# Reshaping a minibinder against a Polynucleobacter peptidase-domain protein

The surface covered by the binder centered on a largely hydrophobic strand of the target, with a cluster of aspartates to one side and the amino-terminal tail nearby. The target was a peptidase S24/S26A/S26B/S26C domain-containing protein from Polynucleobacter wuianus, possibly a single domain of it, and the binder had 87 residues.

Target sequence: MNNQFNLSFVVKGNALAPRLRDGERVIVDTRLKPDTDDDVVLVAKDGSTNVFCLEGIALNGTSYFQSLQGDKPFHLKPKDIKAMYVVVAVQFVKERARCDH

Starting binder: ENEATVSFEFEEGGRHVTVVFPLDPDEPEEVFDFKFFLRNGGKRKDVFVRLEVKFDDDRDIAEVPIYDLDDDKERSEFAISVEVRRR

Backbone model:
């Protein structure tokens, strides 16, 4: 059985620089449970998608986040979160040597 | 179609993470750069690695040298294993 639970998200723009730059591919593992200090891809209820640091989840389910730059904390209740995926890797797009046919 | 599967974990009960990505079937050698996000006892550790995927003429499984791009191989706290598969 293949364990294909990776999703990828391409970063657009440089709002997340220097941690994540335009064109980089963020890879998540959907089996992992988010925990304190994970970087997560957050899909908000309005459909927006962004990357944050998860600072913690309170007993009542409220999730506390921080911008990757560390300067904009916020929190969301479970009803405002459509999905939250743990970031495990970033793949960099780079020029490859190619053999022409 | 060829695929690469990269697996790793932090040695101290770390997460087992698997990443699957396609290979260009026309390339006998490809180079990939990844940053992996490791967890160890509540600490984060990002490692920047280069994978060189090399096929020989007759084999479905390639040799994959791995380089640590930020430092020498001091990553005794994690293991990276790579399996490359041809269809």
């Amino acid at each position: 059985m293949n364990n294909q639970f990776n999703l990828s998200f391409v970063v657009k723009g440089n709002a997340l620089a220097p941690r994540l730059r335009d064109g980089e591919r963020v890879i998540v593992d959907t089996r992992l449970k988010p925990d304190t200090d994970d970087d997560v891809v957050l899909v908000a209820k309005d459909g927006s998608t962004n990357v944050f640091c998860l600072e913690g989840i309170a007993l009542n389910g409220t999730s506390y986040f921080q911008s990757l730059q560390g300067d904009k904390p916020f929190h969301l209740k479970p009803k405002d979160i459509k999905a939250m995926y743990v970031v495990v890797a970033v793949q960099f797009v780079k020029e490859r040597a190619r053999c022409d046919h | 179609e060829n695929e690469a599967t990269v697996s790793f974990e932090f040695e101290e009960g770390g997460r087992h993470v698997t990443v699957v990505f396609p290979l260009d079937p026309d390339e006998p050698e490809e180079v990939f750069d990844f940053k992996f996000f490791l967890r160890n006892g509540g600490k984060r550790k990002d490692v920047f690695v280069r994978l060189e995927v090399k096929f020989d003429d007759d084999r479905d499984i390639a040799e994959v040298p791995i380089y640590d791009l930020d430092d020498d191989k001091e990553r005794s706290e994690f293991a990276i294993s790579v399996e490359v598969r041809r269809r």

All structures and binding effects described here were computed, and none was measured.

At the start, the binder's third strand paired with the target: Asp33, Lys35 and Phe37 made backbone hydrogen bonds to target Phe92, Val90 and Val88, respectively. Binder Arg15 and Arg39 formed salt bridges with target Asp38, and binder Arg44 with target Asp39. Each round made one or more swaps in the best binder so far, called the working design, and was judged against it.

## Round 1: Asp33→Trp, Phe34→Thr, Arg44→Lys

The predicted effect of Asp33→Trp, Phe34→Thr and Arg44→Lys on binding was negative. Binder Phe34 had rested against target Ile27 and Gln91, whereas the smaller threonine only grazed the strand. Trp33 kept the backbone pairing and reached target Lys94, and Lys44 preserved the bridge to target Asp39. Lost hydrophobic packing at position 34 was a plausible cause, though it was not isolated.

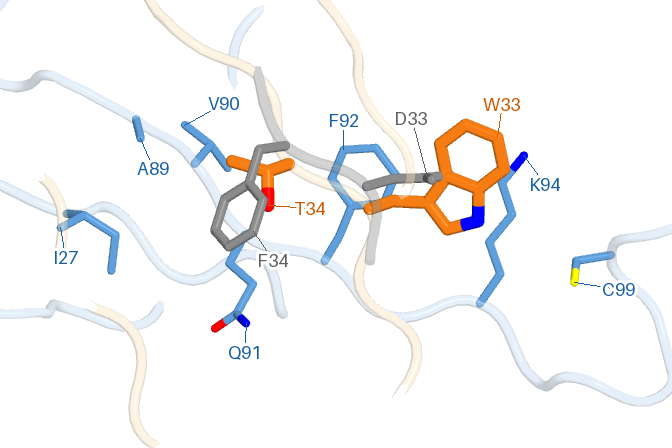
Asp33→Trp and Phe34→Thr near target Ile27, Gln91, Phe92 and Lys94, with old side chains gray, new ones orange and target residues blue. Here and below, any dashes link polar atoms that lie close in one sampled model; the text counts only contacts that most of the models share.

## Round 2: Thr18→Leu

Here Thr18→Leu was examined, and predicted binding was essentially unaffected. The pose shifted, and this second-strand residue traded packing on target Phe5 for packing on Asn3. Its hydrogen bond to the backbone at target Asn6 survived. One tail contact apparently substituted for another, and Thr18 stayed.

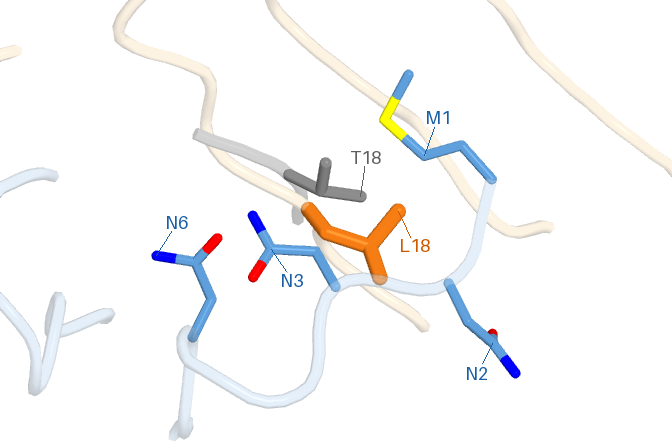
Thr18→Leu beside target Met1, Asn2, Asn3 and Asn6, with the old binder laid onto the new pose.

## Round 3: Asp26→Leu, Phe34→Gln, Arg85→His

The variant with Asp26→Leu, Phe34→Gln and Arg85→His was a worse predicted binder than the working design. Binder positions 26 and 85 had no steady target contact before or after. Polar Gln34 lost the phenylalanine's packing, and in a shifted pose binder Asp33 no longer paired with target Phe92. Suspicion again fell on position 34, without proof.

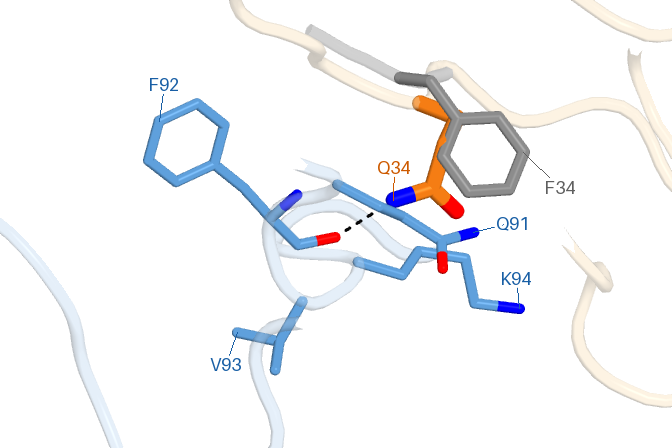
Phe34→Gln near target Gln91 to Lys94, with the old binder laid onto the new pose.

## Round 4: Arg39→Ile, Arg50→Met, Arg85→Ser

The complex bearing Arg39→Ile, Arg50→Met and Arg85→Ser was predicted to be far looser, and its arrangement could not be modelled reliably. Of these binder residues, only Arg39 had steadily engaged the target, bonding to the Thr36 backbone and the Asp38 carboxylate. An isoleucine side chain can do neither, although removing three positive charges may also have affected the binder itself.

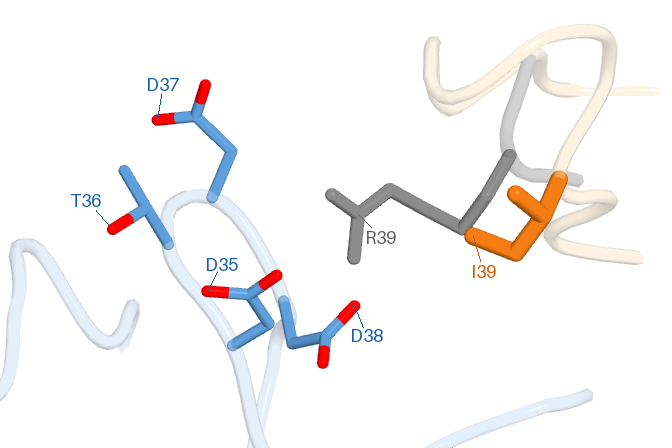
Arg39→Ile beside target Asp35, Thr36, Asp37 and Asp38.

## Round 5: Glu3→Leu, Phe36→Asp, Arg50→Pro

Together, Glu3→Leu, Phe36→Asp and Arg50→Pro had a strongly negative predicted effect, leaving no dependable pose. Binder Phe36 had covered target Ala89, a poor neighbor for a carboxylate. The other positions had lacked steady contacts, but proline removes a backbone hydrogen-bond donor and could have disrupted the binder's fourth strand.

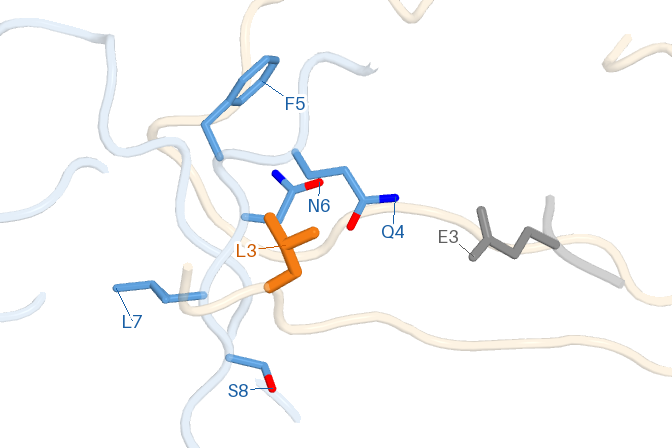
Glu3→Leu near target Gln4 to Ser8, with the variant laid onto the earlier design's pose.

## Round 6: Phe37→Trp

Phe37→Trp was tested alone, and it diminished predicted binding. Like the phenylalanine, binder Trp37 lay across target Val87 to Val90 and paired with Val88. It even added a hydrogen bond to target Asp39. The contacts did not explain the decline, though the larger ring may have fitted less comfortably.

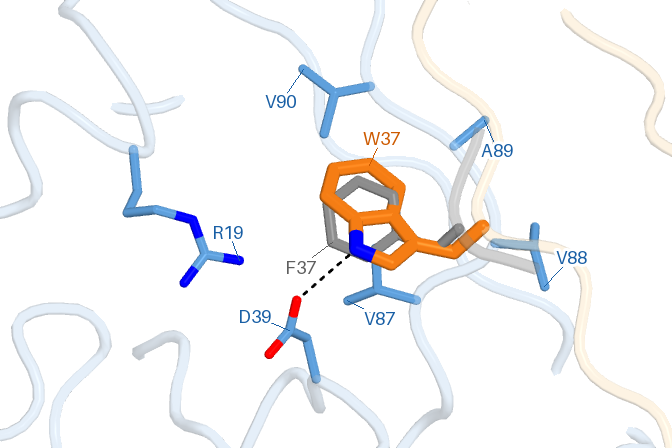
Phe37→Trp among target Arg19, Asp39 and Val87 to Val90.

## Round 7: Gly42→Ala

The Gly42→Ala variant was predicted to bind about as well as the working design. Neither residue in this binder loop made steady target contact. The pose moved and binder Arg39 lost its hydrogen bond to target Thr36, at no evident cost. The swap was not retained.

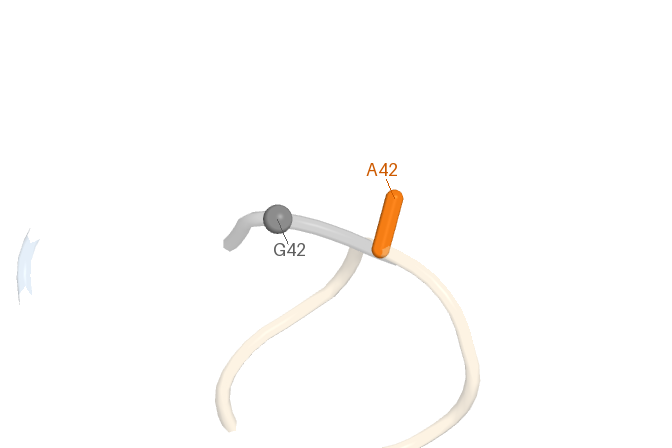
Gly42→Ala, with no target residue close enough to be drawn.

## Round 8: Asp33→Ser, Phe34→Lys, Phe48→Glu

With Asp33→Ser, Phe34→Lys and Phe48→Glu, the complex was expected to be much looser, and no trustworthy pose emerged. Binder Asp33 and Phe48 had both leaned on target Phe92, while Phe34 had covered target Ile27. Replacing both aromatic rings with charged groups probably stripped away hydrophobic packing, but the individual contributions could not be separated.

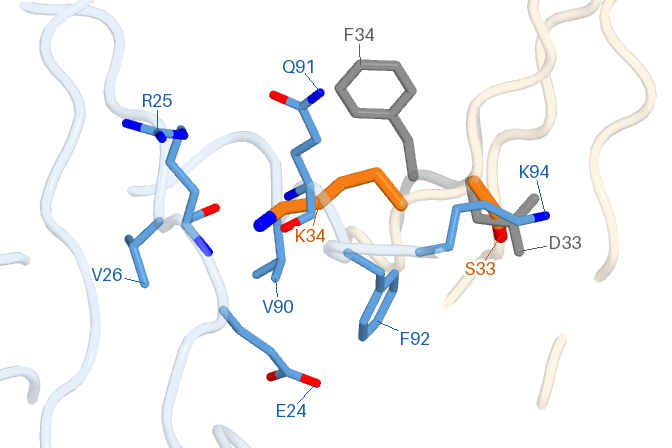
Phe34→Lys and Asp33→Ser near target Glu24 to Val26 and Val90 to Phe92, with the variant laid onto the earlier design's pose.

## Round 9: Thr5→Leu

The effect of Thr5→Leu on predicted binding was positive. Neither side chain at this first-strand position held a steady target contact, so the interface offered no direct explanation. Leucine may have improved packing within the binder. It entered the working design.

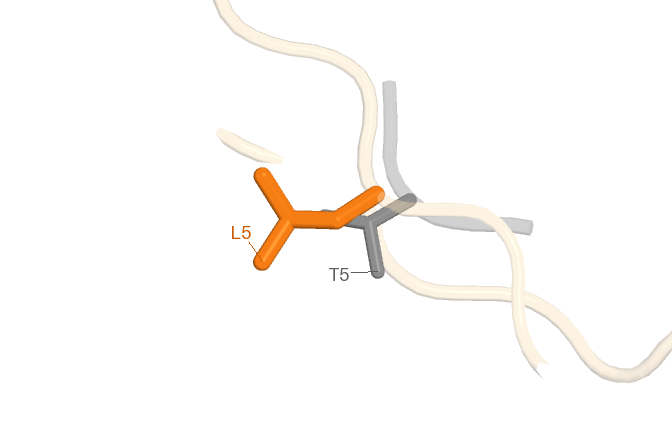
Thr5→Leu, with no target residue near enough to appear.

## Round 10: Arg15→Glu, Phe32→Met, Lys35→Arg

Arg15→Glu, Phe32→Met and Lys35→Arg were examined together, and predicted binding was diminished. Binder Glu15 still touched target Leu32 but lost the arginine's bonds to target Asp38 and the Lys33 backbone. Met32 remained marginal, and Arg35 reproduced the lysine's contacts. The charge reversal near an acidic patch was a reasonable suspect, although the pose also shifted and binder Arg44 picked up a bridge to target Asp38.

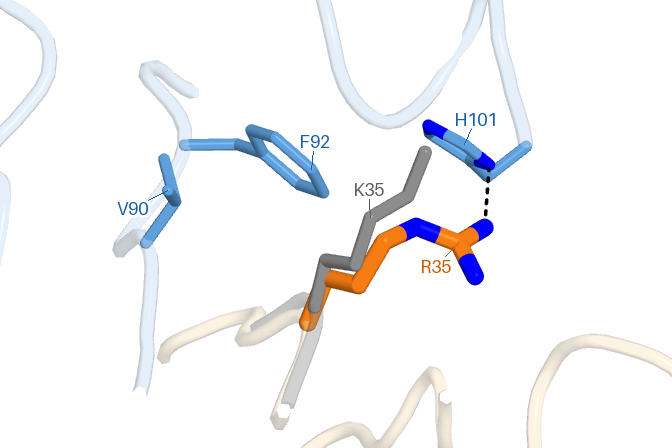
Lys35→Arg near target Val90, Phe92 and His101.

## Round 11: Phe32→Leu, Phe37→Val, Arg44→Ile

The variant carrying Phe32→Leu, Phe37→Val and Arg44→Ile was a far worse predicted binder. Binder position 32 still only brushed target Gln91. Val37 kept its backbone pairing, but its packing narrowed to target Val88. Ile44 gave up the bridge to target Asp39 and a hydrogen bond to the Asp37 backbone. Lost charge pairing, reduced coverage or both could have been responsible.

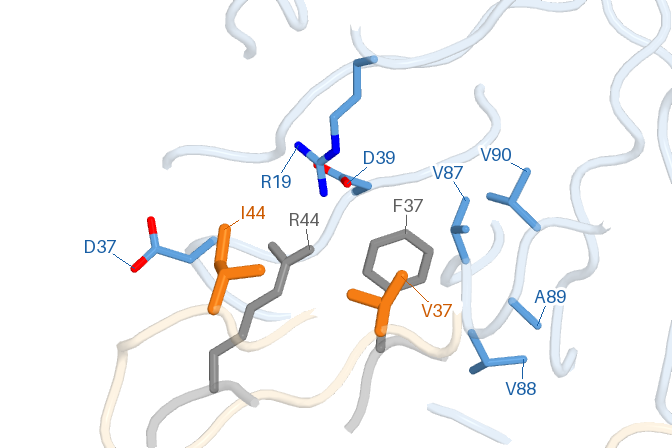
Phe37→Val and Arg44→Ile near target Arg19, Asp37, Asp39 and Val87 to Val90.

## Round 12: Phe21→Val

The complex bearing Phe21→Val was predicted to be tighter. Binder Phe21 had touched target Met1, while the valine only skimmed Gln91. In a new pose, binder Val20 exchanged its backbone hydrogen bond at target Asn6 for one at Arg25. Binder Arg15 left target Asp38 and settled on Val88. The smaller side chain may have allowed the second strand to seat better, and Val21 was carried forward.

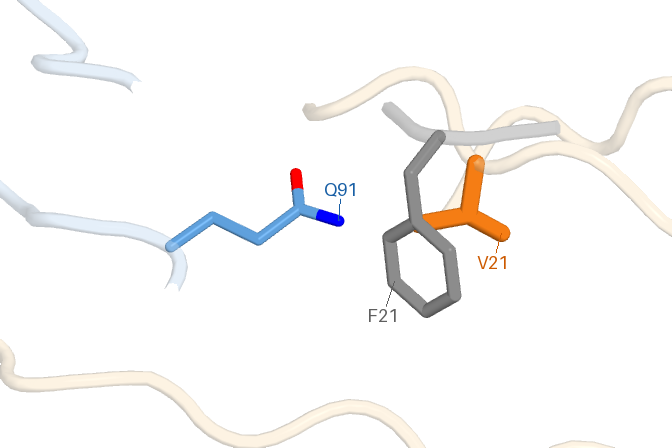
Phe21→Val near target Gln91, with the old binder laid onto the new pose.

## Round 13: Leu5→Val, Phe34→Leu, Phe36→Leu

The predicted effect of Leu5→Val, Phe34→Leu and Phe36→Leu was strongly negative. Binder position 5 remained peripheral, but Leu34 no longer reached target Ile27, and Leu36 scarcely met Ala89. The pose shifted, undoing the bond between binder Val20 and target Arg25. Hydrophobicity alone seemed insufficient here, since leucine lacks the reach and flat face of phenylalanine.

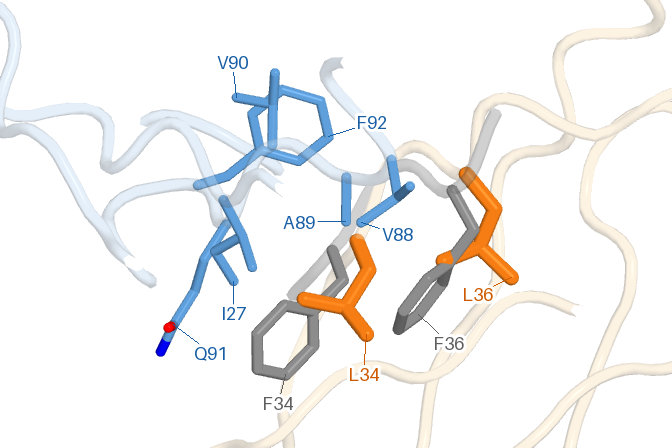
Phe34→Leu and Phe36→Leu against target Ile27 and Val88 to Phe92.

## Round 14: Asp33→Tyr

Asp33→Tyr was examined next, and it weakened predicted binding. Binder Tyr33 kept the pairing with target Phe92 and touched Lys94 and Glu95 instead of Ala97. Binder Asp70 gained a bridge to target Arg98, but binder Glu30 lost its bridge to Lys94. A bulky, uncharged ring may have suited this lysine-bearing loop less well than aspartate did.

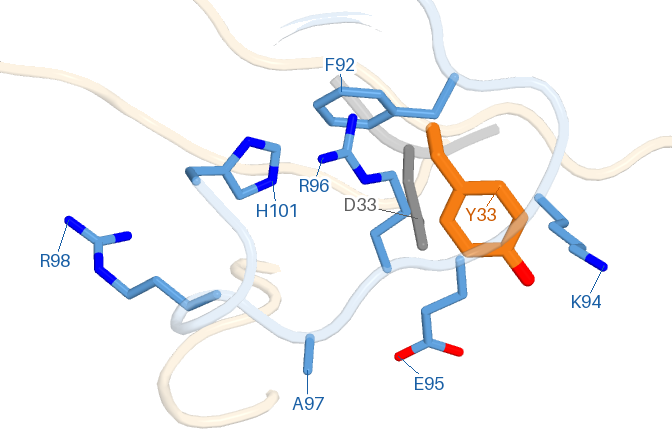
Asp33→Tyr beside target Phe92 and Lys94 to Arg98.

## Round 15: Val19→Ile, Glu30→Ala, Phe32→Tyr

The variant with Val19→Ile, Glu30→Ala and Phe32→Tyr was about as good a predicted binder as the working design, which stayed unchanged. Binder Ile19 maintained the packing on target Ile27. Ala30 lost the bridge to target Lys94, and Tyr32 no longer rested on that residue. These contacts appeared dispensable unless isoleucine compensated, so the lost bridge alone probably did not explain round 14.

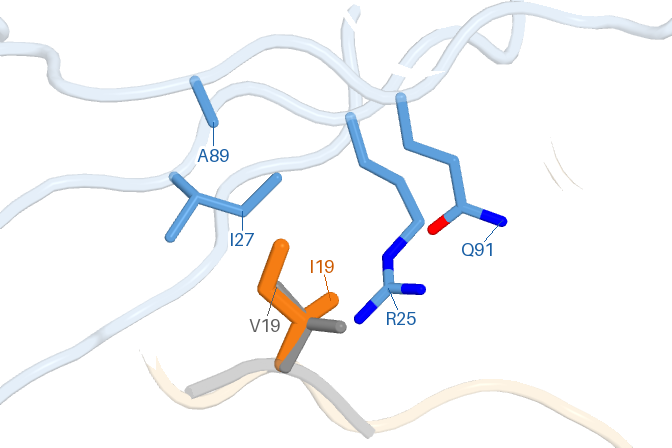
Val19→Ile near target Arg25, Ile27, Ala89 and Gln91.

## Round 16: Arg15→Thr, Phe37→Met, Arg39→Gln

The complex bearing Arg15→Thr, Phe37→Met and Arg39→Gln was predicted to be far looser. Binder Thr15 still touched target Val88, but the strand pairing slipped by two residues: binder Lys35 now faced target Phe92, Met37 faced Val90, and Gln39 faced Val88. The bridge from binder position 39 to target Asp38 vanished. The original side chains may jointly have held the strands in register.

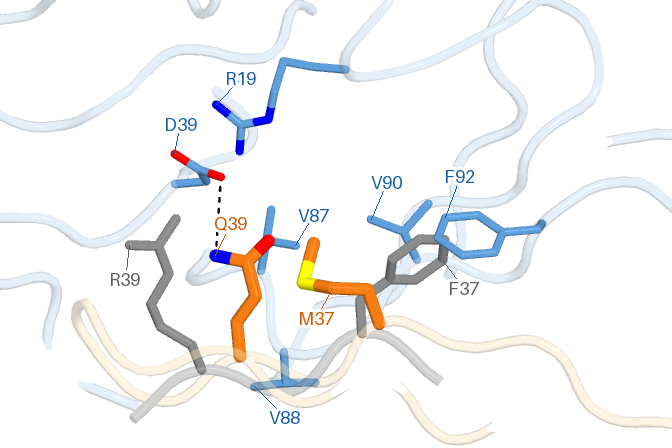
Phe37→Met and Arg39→Gln near target Asp39, Val88, Val90 and Phe92, with the old binder laid onto the new pose.

## Round 17: Phe37→Trp

In the updated working design, the predicted effect of Phe37→Trp was again negative. Binder Trp37 kept its pairing and its packing on target Val87 and Val88, but lost Ala89 and Val90. Binder Arg44 also stopped packing on target Asp37. As in round 6, the indole may have been too bulky for this site.

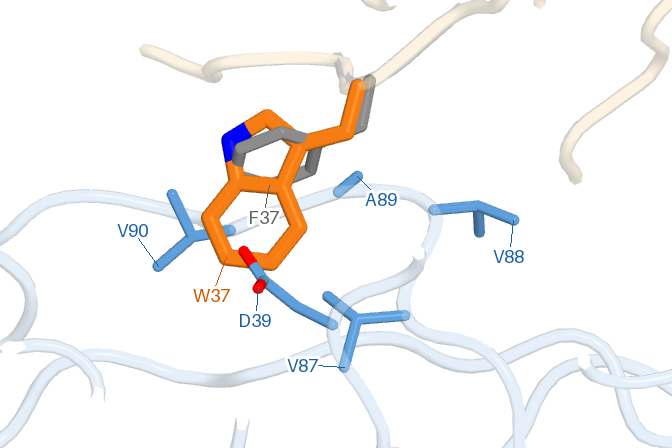
Phe37→Trp near target Asp39 and Val87 to Val90.

## Round 18: Lys35→Arg, Phe37→Ile, Ser81→Arg

Lys35→Arg, Phe37→Ile and Ser81→Arg were examined together, and predicted binding was enhanced. Binder Arg35 kept its strand contacts and added a hydrogen bond to the backbone of target Arg19. Ile37 paired with target Val88 and packed on it alone, while Arg81 made no steady contact. Binder Ser7, Thr18 and Arg85 gained packing on target Met1.

No single swap could be credited. Arg35 had appeared in round 10 without its new bond, and Ile37 made the same contacts as Val37 in round 11, so context probably mattered. All three swaps joined the working design.

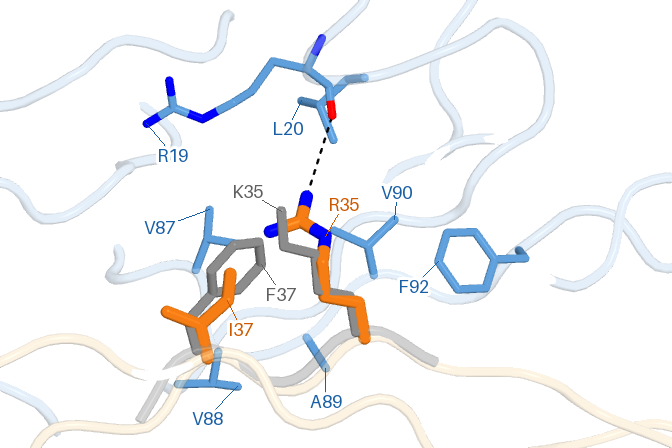
Lys35→Arg and Phe37→Ile near target Arg19, Leu20, Val87 to Val90 and Phe92.

## Round 19: Ser7→Val

The Ser7→Val variant was a much worse predicted binder. Binder Ser7 had touched target Met1, but valine made no steady contact. Packing was also lost between binder Leu5 and target Asn3, binder Thr18 and target Met1, and binder Phe34 and target Ile27. The branched side chain may have displaced the target's tail, with effects extending into the central interface.

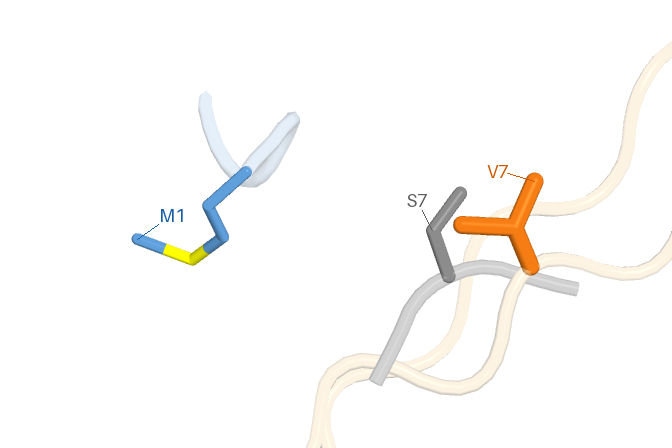
Ser7→Val beside target Met1.

## What the predictions favor

The best design was that of round 18, which combined Thr5→Leu, Phe21→Val, Lys35→Arg, Phe37→Ile and Ser81→Arg. It was predicted to bind far better than the starting binder, with a confidently modelled interface.

Final binder: ENEALVSFEFEEGGRHVTVVVPLDPDEPEEVFDFRFILRNGGKRKDVFVRLEVKFDDDRDIAEVPIYDLDDDKERSEFAIRVEVRRR

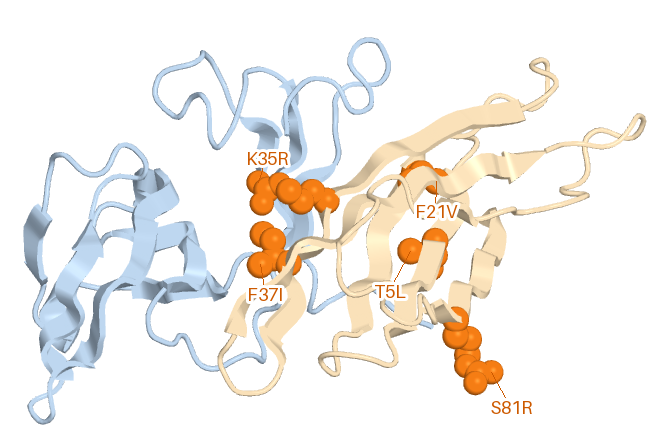
The final complex, with the target pale blue, the binder pale orange and side chains that differ from the start shown as orange spheres.

The predictions favored a binder strand paired in register with target Val88, Val90 and Phe92 through positions 37, 35 and 33. Phenylalanines at binder positions 34, 36 and 48 covered target Ile27, Ala89 and Phe92. Every variant replacing one of them fared worse, though always alongside other swaps. Binder position 37 accommodated phenylalanine or, with Arg35 and Arg81, isoleucine.

Around this core, the models favored positive side chains at binder positions 39 and 44, facing target Asp38 and Asp39. They also preferred leucine at position 5 and serine at 7 near the target's tail, valine at 21, and aspartate at 33.

The changes to avoid on these predictions were tryptophan at binder position 37, tyrosine at 33 and valine at 7, each unfavorable on its own. Less certainly, they argued against shrinking or charging the central phenylalanines, or removing the positive charges that faced the target's aspartates.